# What does the SsgB strand face want from a minibinder?

The target is SsgB, a sporulation-specific cell division protein from Streptomyces, and the binder is a 63-residue minibinder. All structures and outcomes here are computed, not measured, so read every binding effect as a prediction from modelled structures.

Target sequence: MVNQHPLPEEGVREPSGAIALSVTAHMVMGRTRTVPVTVRFSYDRLEPFTMLLELPRPDGSGSARWSFARDLLQSGLHRASGEGDVRIWPPCRCNDRPDARLFLRDRTGSVLLDVPSQPLREWLVRTWVAVPPGEENQWIDWDVLVGRLLDGR

Starting binder sequence: MRSEYGQYIEGLTREQKIELIEHVAEFMGPEDYELLFEFARNLLGESPEEVRAELREILRRRR

Co-folded model of the target and the binder:
Amino acid sequence: MVNQHPLPEEGVREPSGAIALSVTAHMVMGRTRTVPVTVRFSYDRLEPFTMLLELPRPDGSGSARWSFARDLLQSGLHRASGEGDVRIWPPCRCNDRPDARLFLRDRTGSVLLDVPSQPLREWLVRTWVAVPPGEENQWIDWDVLVGRLLDGR
Amino acid sequence: MRSEYGQYIEGLTREQKIELIEHVAEFMGPEDYELLFEFARNLLGESPEEVRAELREILRRRR
């Protein structure tokens, strides 16, 4: 006995494939001067080591994007951490700053964001439920990984 | 080409830009000098020599 009905073609995979958070952050423009902005964090199980940060451009022409390690964000919530175009400082009780501070740069400049740390921690937990730390390899295509190792020299 | 966030920084005076650079410098360590220089250069839009001079002054004031 064989089920002859194929599963329906998956529709739009975009909403079901990402674990996302949108929060109001503050772009730091001085010691007391800030500009509120909406920032989107997203995690795709199919790229299990990384996360995506999206920041809308002021002119409405889309979003700037940074992709970096999920572990970098986790580390930055506890201690000053950085890699490539991203640097993160943890919340500081001594300065009464409950936000993580993110330094983000690209070819045209850089921006400093204060992001509420509690929603970030909660979002990280959601990503860990989906893909526990240390189990990311279960989502990696081994043929692609081997090809990268041979080509990366 | 202008920073993706250039509209926000174009409204700042040079004094406000210096204040922002000073604020950023307070939480960066000496190992972050090149990052601070890049930030300051993009923010001020001045020659590398002028920016280095300004950073030297800022860092000297911090002691």
């Amino acid at each position: 006995m064989v089920n002859q009905h194929p599963l329906p073609e998956e529709g739009v995979r975009e909403p079901s494939g990402a674990i996302a958070l949108s929060v109001t952050a503050h772009m730091v423009m001085g010691r007391t001067r800030t500009v509120p902005v909406t920032v989107r964090f997203s995690y795709d199980r199919l790229e299990p080591f990384t996360m995506l940060l999206e920041l809308p451009r002021p002119d409405g022409s889309g979003s700037a994007r940074w992709s970096f390690a999920r572990d970098l964000l986790q580390s930055g919530l506890h201690r000053a951490s950085g890699e490539g175009d991203v640097r993160i400082w943890p919340p500081c009780r001594c300065n009464d700053r409950p936000d993580a501070r993110l330094f983000l740069r690209d070819r045209t400049g850089s921006v400093l964001l204060d992001v509420p740390s509690q929603p970030l921690r909660e979002w990280l937990v959601r990503t860990w439920v989906a893909v526990p730390p240390g189990e990311e390899n279960q989502w990696i295509d081994w043929d692609v990984l081997v090809g990268r190792l041979l080509d990366g020299r | 080409m202008r920073s993706e966030y250039g509209q926000y920084i174009e409204g700042l005076t040079r004094e406000q830009k210096i204040e922002l650079i000073e604020h950023v410098a307070e939480f960066m360590g000496p190992e972050d000098y090149e990052l601070l220089f890049e930030f300051a250069r993009n923010l001020l839009g001045e020659s590398p020599e002028e920016v280095r001079a300004e950073l030297r002054e800022i860092l000297r004031r911090r002691r």

The chemical problem is a mixed surface. On the target, greasy side chains (M27, M29, V35, L55, V111, W89, F103) lie among many arginines (R31, R33, R57, R87, R97, R101, R105), with D106 as a rare acid. A binder has to bury the greasy parts and still give the positive charges something to pair with. The starting design has Y5, Y8, L20 and F39 for the first job and E4, E19, E26, D32 and E38 for the second. Below, each design is compared with the reference, meaning the best design so far. Try guessing each outcome before reading on.

## 1. E19Q

E19 sits on the binder's helix 2. In the reference it lies against the target's R31 and forms a salt bridge with R33. The mutation keeps the size nearly the same but removes the charge.

For the E19Q variant, predicted affinity for the target falls relative to the reference, so E19 stays. The model gives no reliable placement for Q19, so its new contacts can't be read. The likely reason is the lost charge: a neutral amide can't form a salt bridge with an arginine.

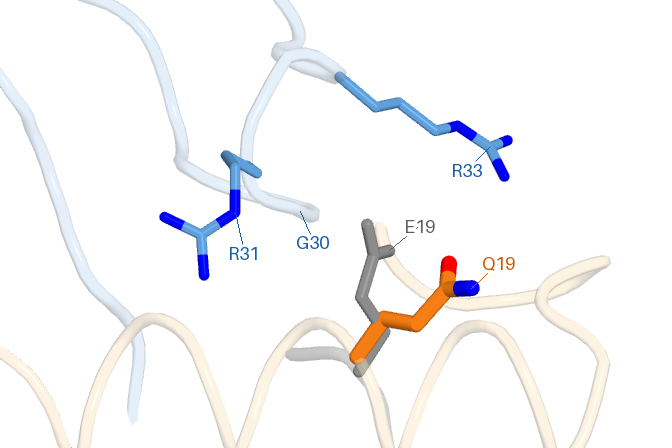
Close-up of E19Q, with the old side chain gray, the new one orange and the target's G30, R31 and R33 blue. In every panel, a dashed line is a polar contact in that particular model; the text follows the consensus of the predictions, so the two can differ.

## 2. E19D/F39L

This design shortens the acid at 19 and, on helix 3, replaces F39 with leucine. E19 has the arginine contacts described above, while F39 rests against the target's F103.

In silico, E19D/F39L should not alter affinity for the target, and the reference stands. D19 now pairs with R31 instead of R33 and also hydrogen-bonds to the R31 backbone. L39 still covers F103. Elsewhere, E4 and Y5 each lose a hydrogen bond. Both swaps preserve the basic chemistry, acid for acid and greasy for greasy, which probably explains the level result.

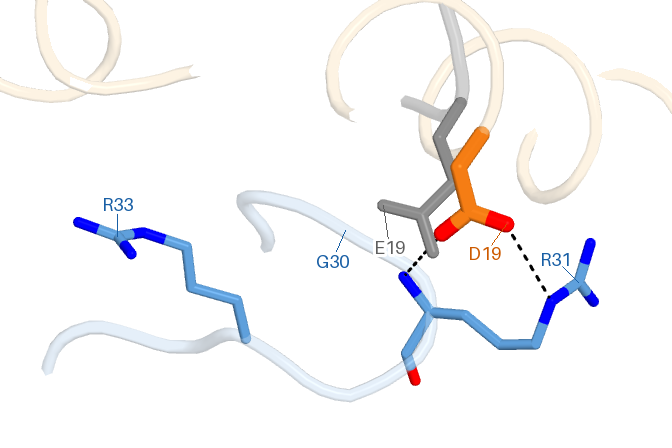
Close-up of E19D beside the target's G30, R31 and R33.

## 3. L35F/F39S

Both mutations are on helix 3. L35 sits against the target's R87 and F103, and F39 also covers F103. One position gains an aromatic ring while the other shrinks to a small polar serine.

Binding-wise, the L35F/F39S variant is predicted to be badly impaired, and neither mutation is kept. Neither new side chain has a trustworthy modelled position. Serine offers little greasy surface to F103, which may be part of the problem, but the pair can't be separated here.

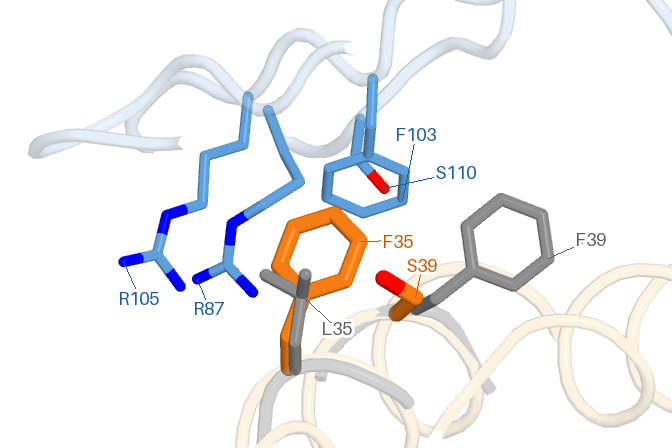
Close-up of L35F and F39S, laid onto the earlier design's pose, near the target's R87, F103, R105 and S110.

## 4. Y5W/L20M

Y5, in the binder's N-terminal loop, nestles among the target's M27, L55, P58, A64 and V111 and hydrogen-bonds to the L55 backbone. L20, on helix 2, covers V28, M29 and G30. Each is exchanged for a residue of similar character.

The binder carrying Y5W/L20M is predicted to match the reference in binding the target, so the reference doesn't change. W5 drops M27 and the L55 hydrogen bond but picks up R57, W66 and a hydrogen bond to D106. M20 keeps M29 and G30 but loses V28. Like-for-like chemistry plausibly leaves the balance unchanged.

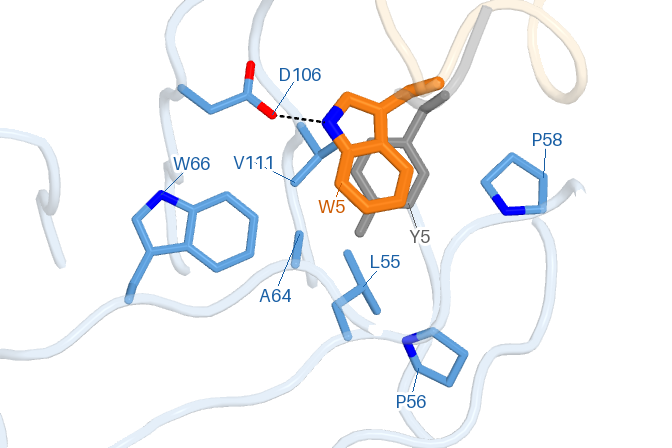
Close-up of Y5W among target residues including L55, P58, W66 and D106.

## 5. E26L

E26 is on helix 2, where it forms a salt bridge with the target's R31. Leucine replaces that charge with a greasy side chain.

Predicted binding verdict, E26L in the binder: much worse. E26 is retained. L26 can't be placed with confidence, so there are no new contacts to interpret. The probable cause is that leucine has no charge to offer an arginine.

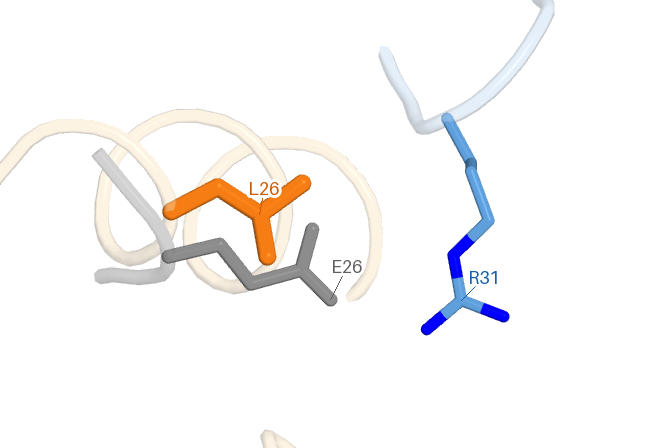
Close-up of E26L beside the target's R31.

## 6. E4R/E22T

E4, in the N-terminal loop, touches the target's R57 and forms a salt bridge with it. It also sits near D106, a like charge, and its backbone hydrogen-bonds to T108. E22, on helix 2, makes only marginal contact with R31. The design reverses the first charge and removes the second.

For the E4R/E22T variant, predicted affinity falls relative to the reference, and both glutamates stay. Neither replacement has a dependable modelled position. Together the mutations take two acids away from an arginine-rich surface, which may explain the loss, but this design can't say which one matters.

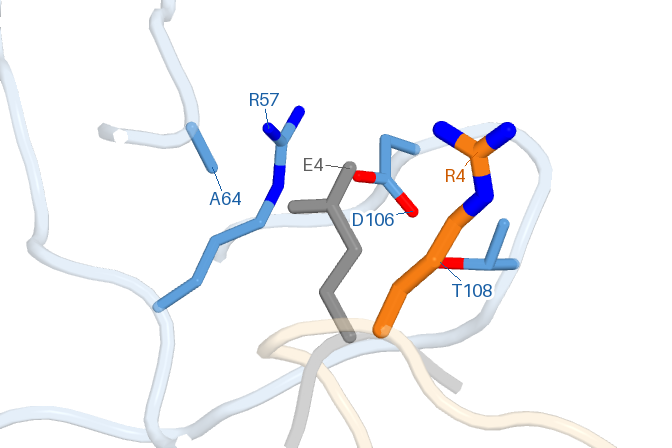
Close-up of E4R near the target's R57, A64, D106 and T108.

## 7. H23V

H23, on helix 2, lies against the target's R31 and hydrogen-bonds to R101. Valine is smaller and purely greasy, so it can't make that hydrogen bond.

In silico, H23V should raise affinity for the target by a large margin, and it becomes part of the reference. V23 touches G30 and R31. Nearby, V24 now meets F103 and F39 reaches S110, while a few other contacts disappear, including the E4 backbone hydrogen bond. A compact side chain probably suits this spot, and the lost hydrogen bond seems a small price.

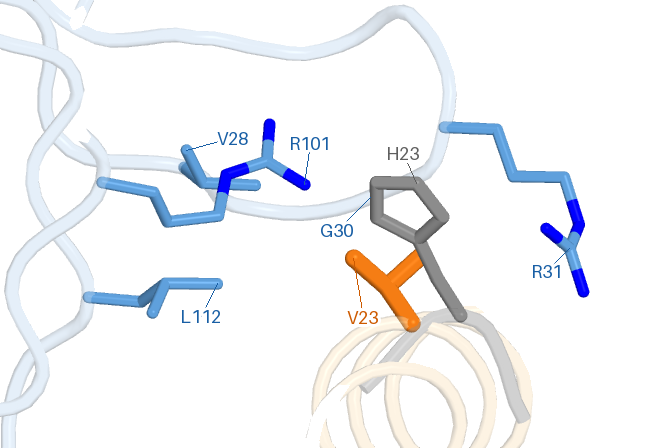
Close-up of H23V near the target's V28, G30, R31, R101 and L112.

## 8. I9R/V23Y

I9, on helix 1, rests on the target's M29. V23 touches G30 and R31. This design puts a long positive chain at 9 and a large aromatic one at 23.

Binding-wise, the I9R/V23Y variant is predicted to be severely impaired, so I9 and V23 remain. The contact list looks richer: R9 keeps M29 and hydrogen-bonds to the S110 backbone, while Y23 reaches V28 and R101 as well, with a hydrogen bond to R101. But E19 and E22 lose their contacts with R31. The bulk at 23 may push those acids away, though I9R could also contribute.

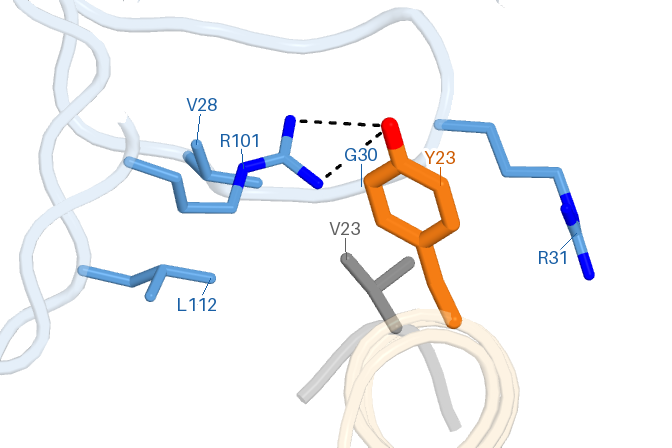
Close-up of V23Y near the target's V28, G30, R31, R101 and L112.

## 9. F27E

F27 is at the end of helix 2. Its backbone hydrogen-bonds to the target's W89, and its ring covers W89 and R101. Glutamate trades the ring for a negative charge.

The binder carrying F27E is predicted to outperform the reference in binding the target, and the mutation is carried forward. E27 keeps all the old contacts and adds salt bridges with R97 and R101. The gain could come from the new charge pairing or simply from losing the bulky ring. This single swap doesn't distinguish them.

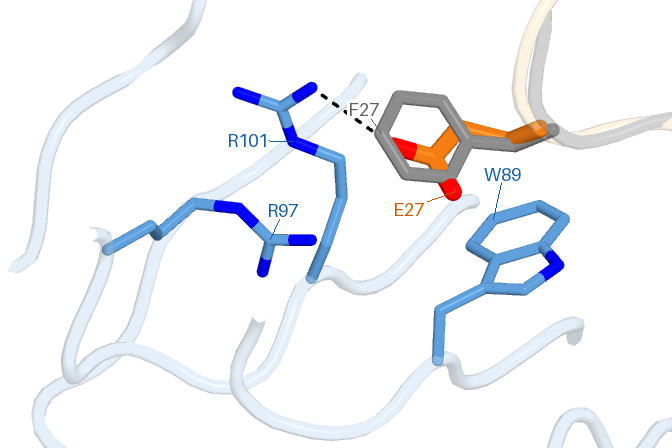
Close-up of F27E beside the target's W89, R97 and R101.

## 10. L20Q

In the current reference, L20 covers the target's V28 and M29. Glutamine is of similar length but polar.

Predicted binding verdict, L20Q in the binder: far worse. L20 stays. Q20 hydrogen-bonds to the V28 backbone and still touches M29, and E4 and Y5 each gain a contact elsewhere. None of that seems to compensate. The likely reason is that a polar amide is a poor partner for a greasy patch.

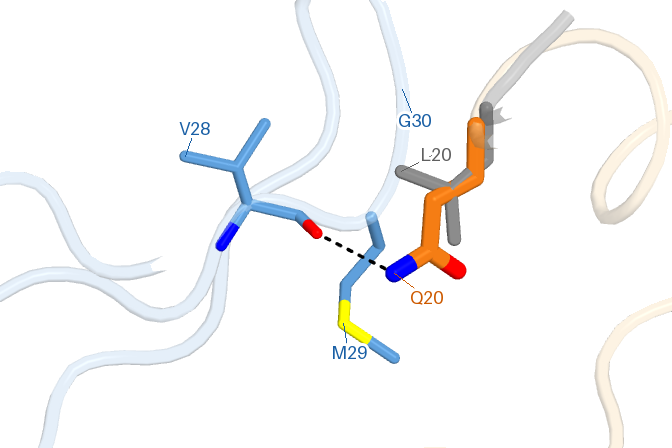
Close-up of L20Q beside the target's V28, M29 and G30.

## 11. E27N

E27 now has its backbone hydrogen bond to the target's W89, contact with W89 and R101, and salt bridges with R97 and R101. Asparagine is shorter and neutral.

For the E27N variant, predicted affinity stays level with the reference, which keeps E27. N27 retains the backbone hydrogen bond and the W89 contact but loses R101 and both salt bridges. Those salt bridges therefore seem to add little, perhaps because this position is partly exposed to water.

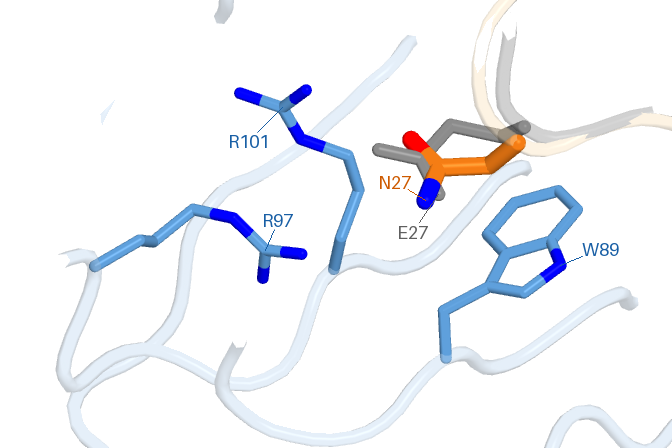
Close-up of E27N beside the target's W89, R97 and R101.

## 12. E27M

The same glutamate is replaced again, this time by methionine, which is long, flexible and uncharged.

In silico, E27M should not alter affinity for the target, and E27 stays in the reference. M27 keeps the backbone hydrogen bond and still covers W89 and R101, without the salt bridges. Y5 gains V111 while I9 loses M29. As the backbone hydrogen bond is common to every side chain tried here, the position may simply tolerate varied chemistry.

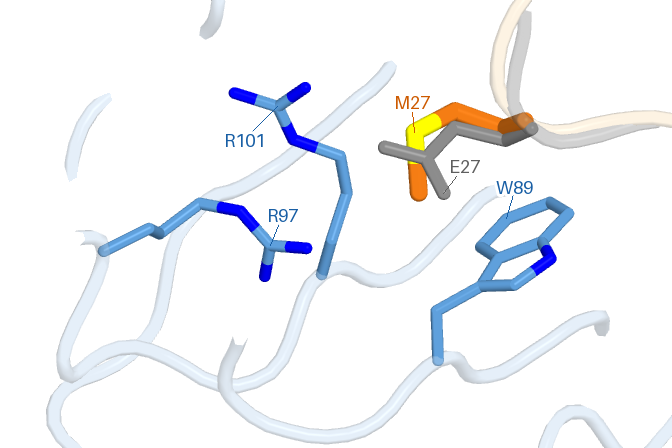
Close-up of E27M beside the target's W89, R97 and R101.

## 13. I9Y/E38S

I9 rests on the target's M29, and E38, on helix 3, forms a salt bridge with R105. The design adds a larger aromatic residue at 9 and removes the charge at 38.

Binding-wise, the I9Y/E38S variant is predicted to be improved, and both mutations join the reference. Y9 keeps M29 and adds a hydrogen bond to the S110 backbone, while S38 has only slight contact with R105. E4 and Y5 also gain contacts. Tyrosine offers both greasy surface and a polar group, which may help, but the two mutations were never tested apart.

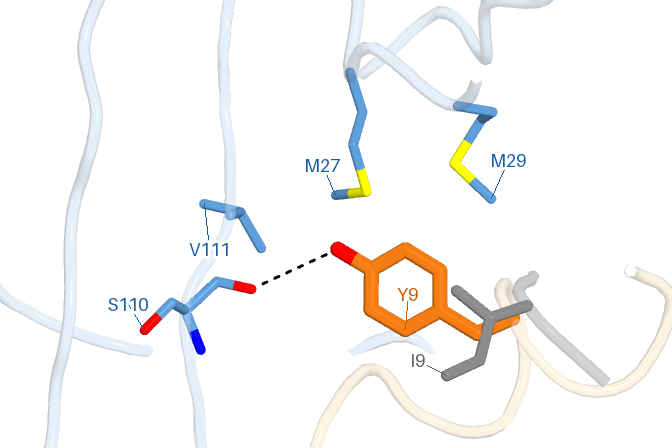
Close-up of I9Y beside the target's M27, M29, S110 and V111.

## 14. E4I/M28F

E4 touches the target's R57 and T108, with a salt bridge to R57 and D106 close by. M28, in the loop after helix 2, covers W89 and F103. Both become greasy residues of a different shape.

The binder carrying E4I/M28F is predicted to underperform the reference in binding the target, so both mutations are dropped. I4 keeps only R57, while F28 meets the same two neighbours as M28. A greasy side chain may suit the polar surroundings of position 4 poorly, but a contribution from M28F can't be excluded.

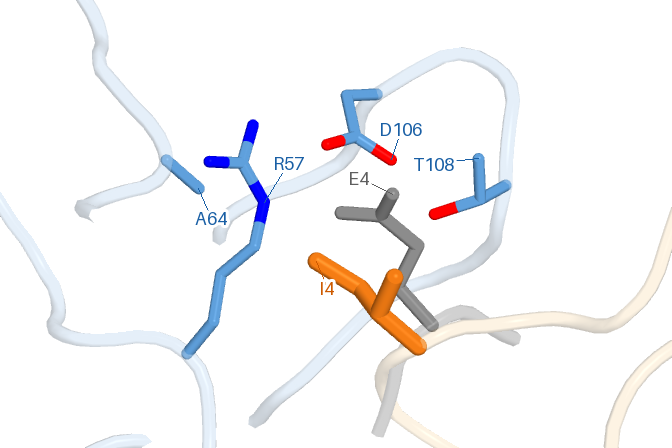
Close-up of E4I near the target's R57, A64, D106 and T108.

## 15. V23F

V23 touches the target's G30 and R31. Phenylalanine is also greasy but much larger, and here it is tested alone.

Predicted binding verdict, V23F in the binder: far worse. V23 stays. F23 reaches more of the target, adding V28 and R101, yet E19 loses its hydrogen bond to the R31 backbone and E22 loses its salt bridge with R31. Size is the probable culprit, as the larger ring seems to cost the neighbouring acids their arginine contacts.

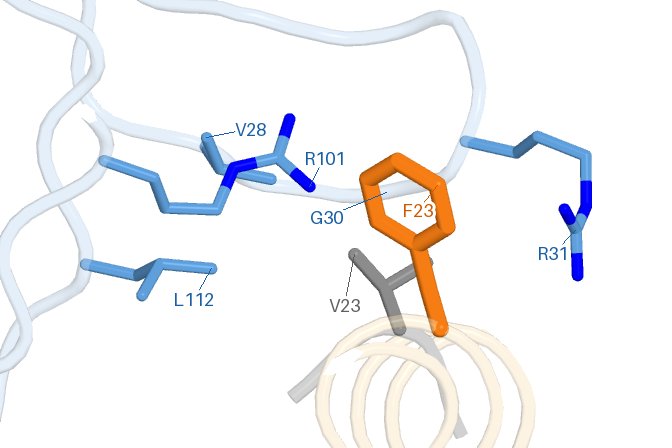
Close-up of V23F near the target's V28, G30, R31, R101 and L112.

## 16. E4R

E4 has the same contacts as in design 14: R57, T108 and the nearby D106. Arginine reverses its charge, with no other mutation present.

For the E4R variant, predicted affinity stays level with the reference, which keeps E4. R4 still touches R57 and T108 but now sits near a like charge on R57. Losing the salt bridge may be offset by no longer placing an acid near D106.

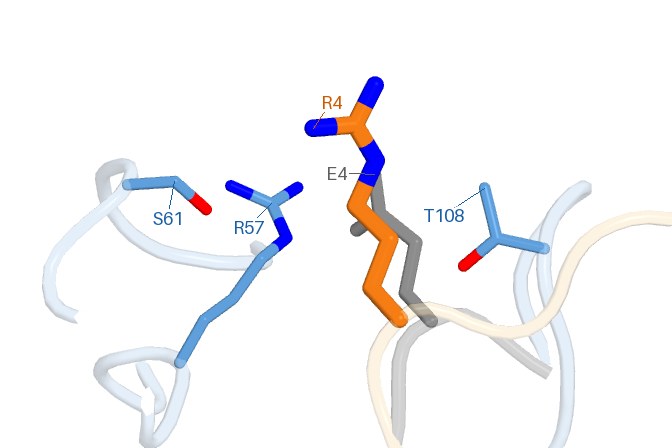
Close-up of E4R near the target's R57, S61 and T108.

## The overall best

The best design is the one from design 13, carrying H23V, F27E, I9Y and E38S. Its predicted affinity is far above that of the starting binder.

Final binder sequence: MRSEYGQYYEGLTREQKIELIEVVAEEMGPEDYELLFSFARNLLGESPEEVRAELREILRRRR

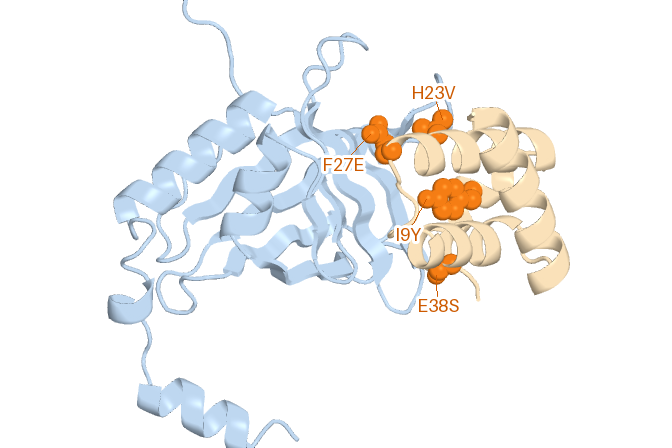
The whole final complex, with the target pale blue, the binder pale orange and the side chains that differ from the start shown as orange spheres.

## What this target wants from a binder

The predictions favor acids on helix 2 facing the target's R31. Keep a negative charge at 19, where glutamine costs affinity and aspartate is tolerated alongside F39L, and keep glutamate at 26. E22 probably helps too, though its replacement was only tested together with E4R.

Between those acids, position 23 wants something small and greasy. Valine is strongly favored over histidine, while phenylalanine is heavily penalized, and tyrosine fares just as badly alongside I9R. More contacts at this position don't mean better predicted binding.

Position 20 needs a greasy side chain over V28 and M29. Leucine works, methionine is tolerated alongside Y5W, and glutamine is strongly disfavored. Position 5 accepts tyrosine or, in that same pair, tryptophan. Tyrosine at 9 looks promising, but its gain came together with E38S. That result also suggests the salt bridge from E38 to R105 is dispensable.

On helix 3, keep greasy side chains at 35 and 39 against F103. Leucine at 39 seems acceptable, while L35F/F39S is a combination to avoid.

Two positions are more forgiving. At 27, glutamate, asparagine and methionine are predicted to be equivalent, and all look preferable to phenylalanine. At 4, glutamate and arginine come out level, while isoleucine is doubtful, having been tested only with M28F. So the predictions don't favor adding charge wherever an arginine is near. They favor keeping the acids around R31, covering the greasy patches, and avoiding bulk at 23.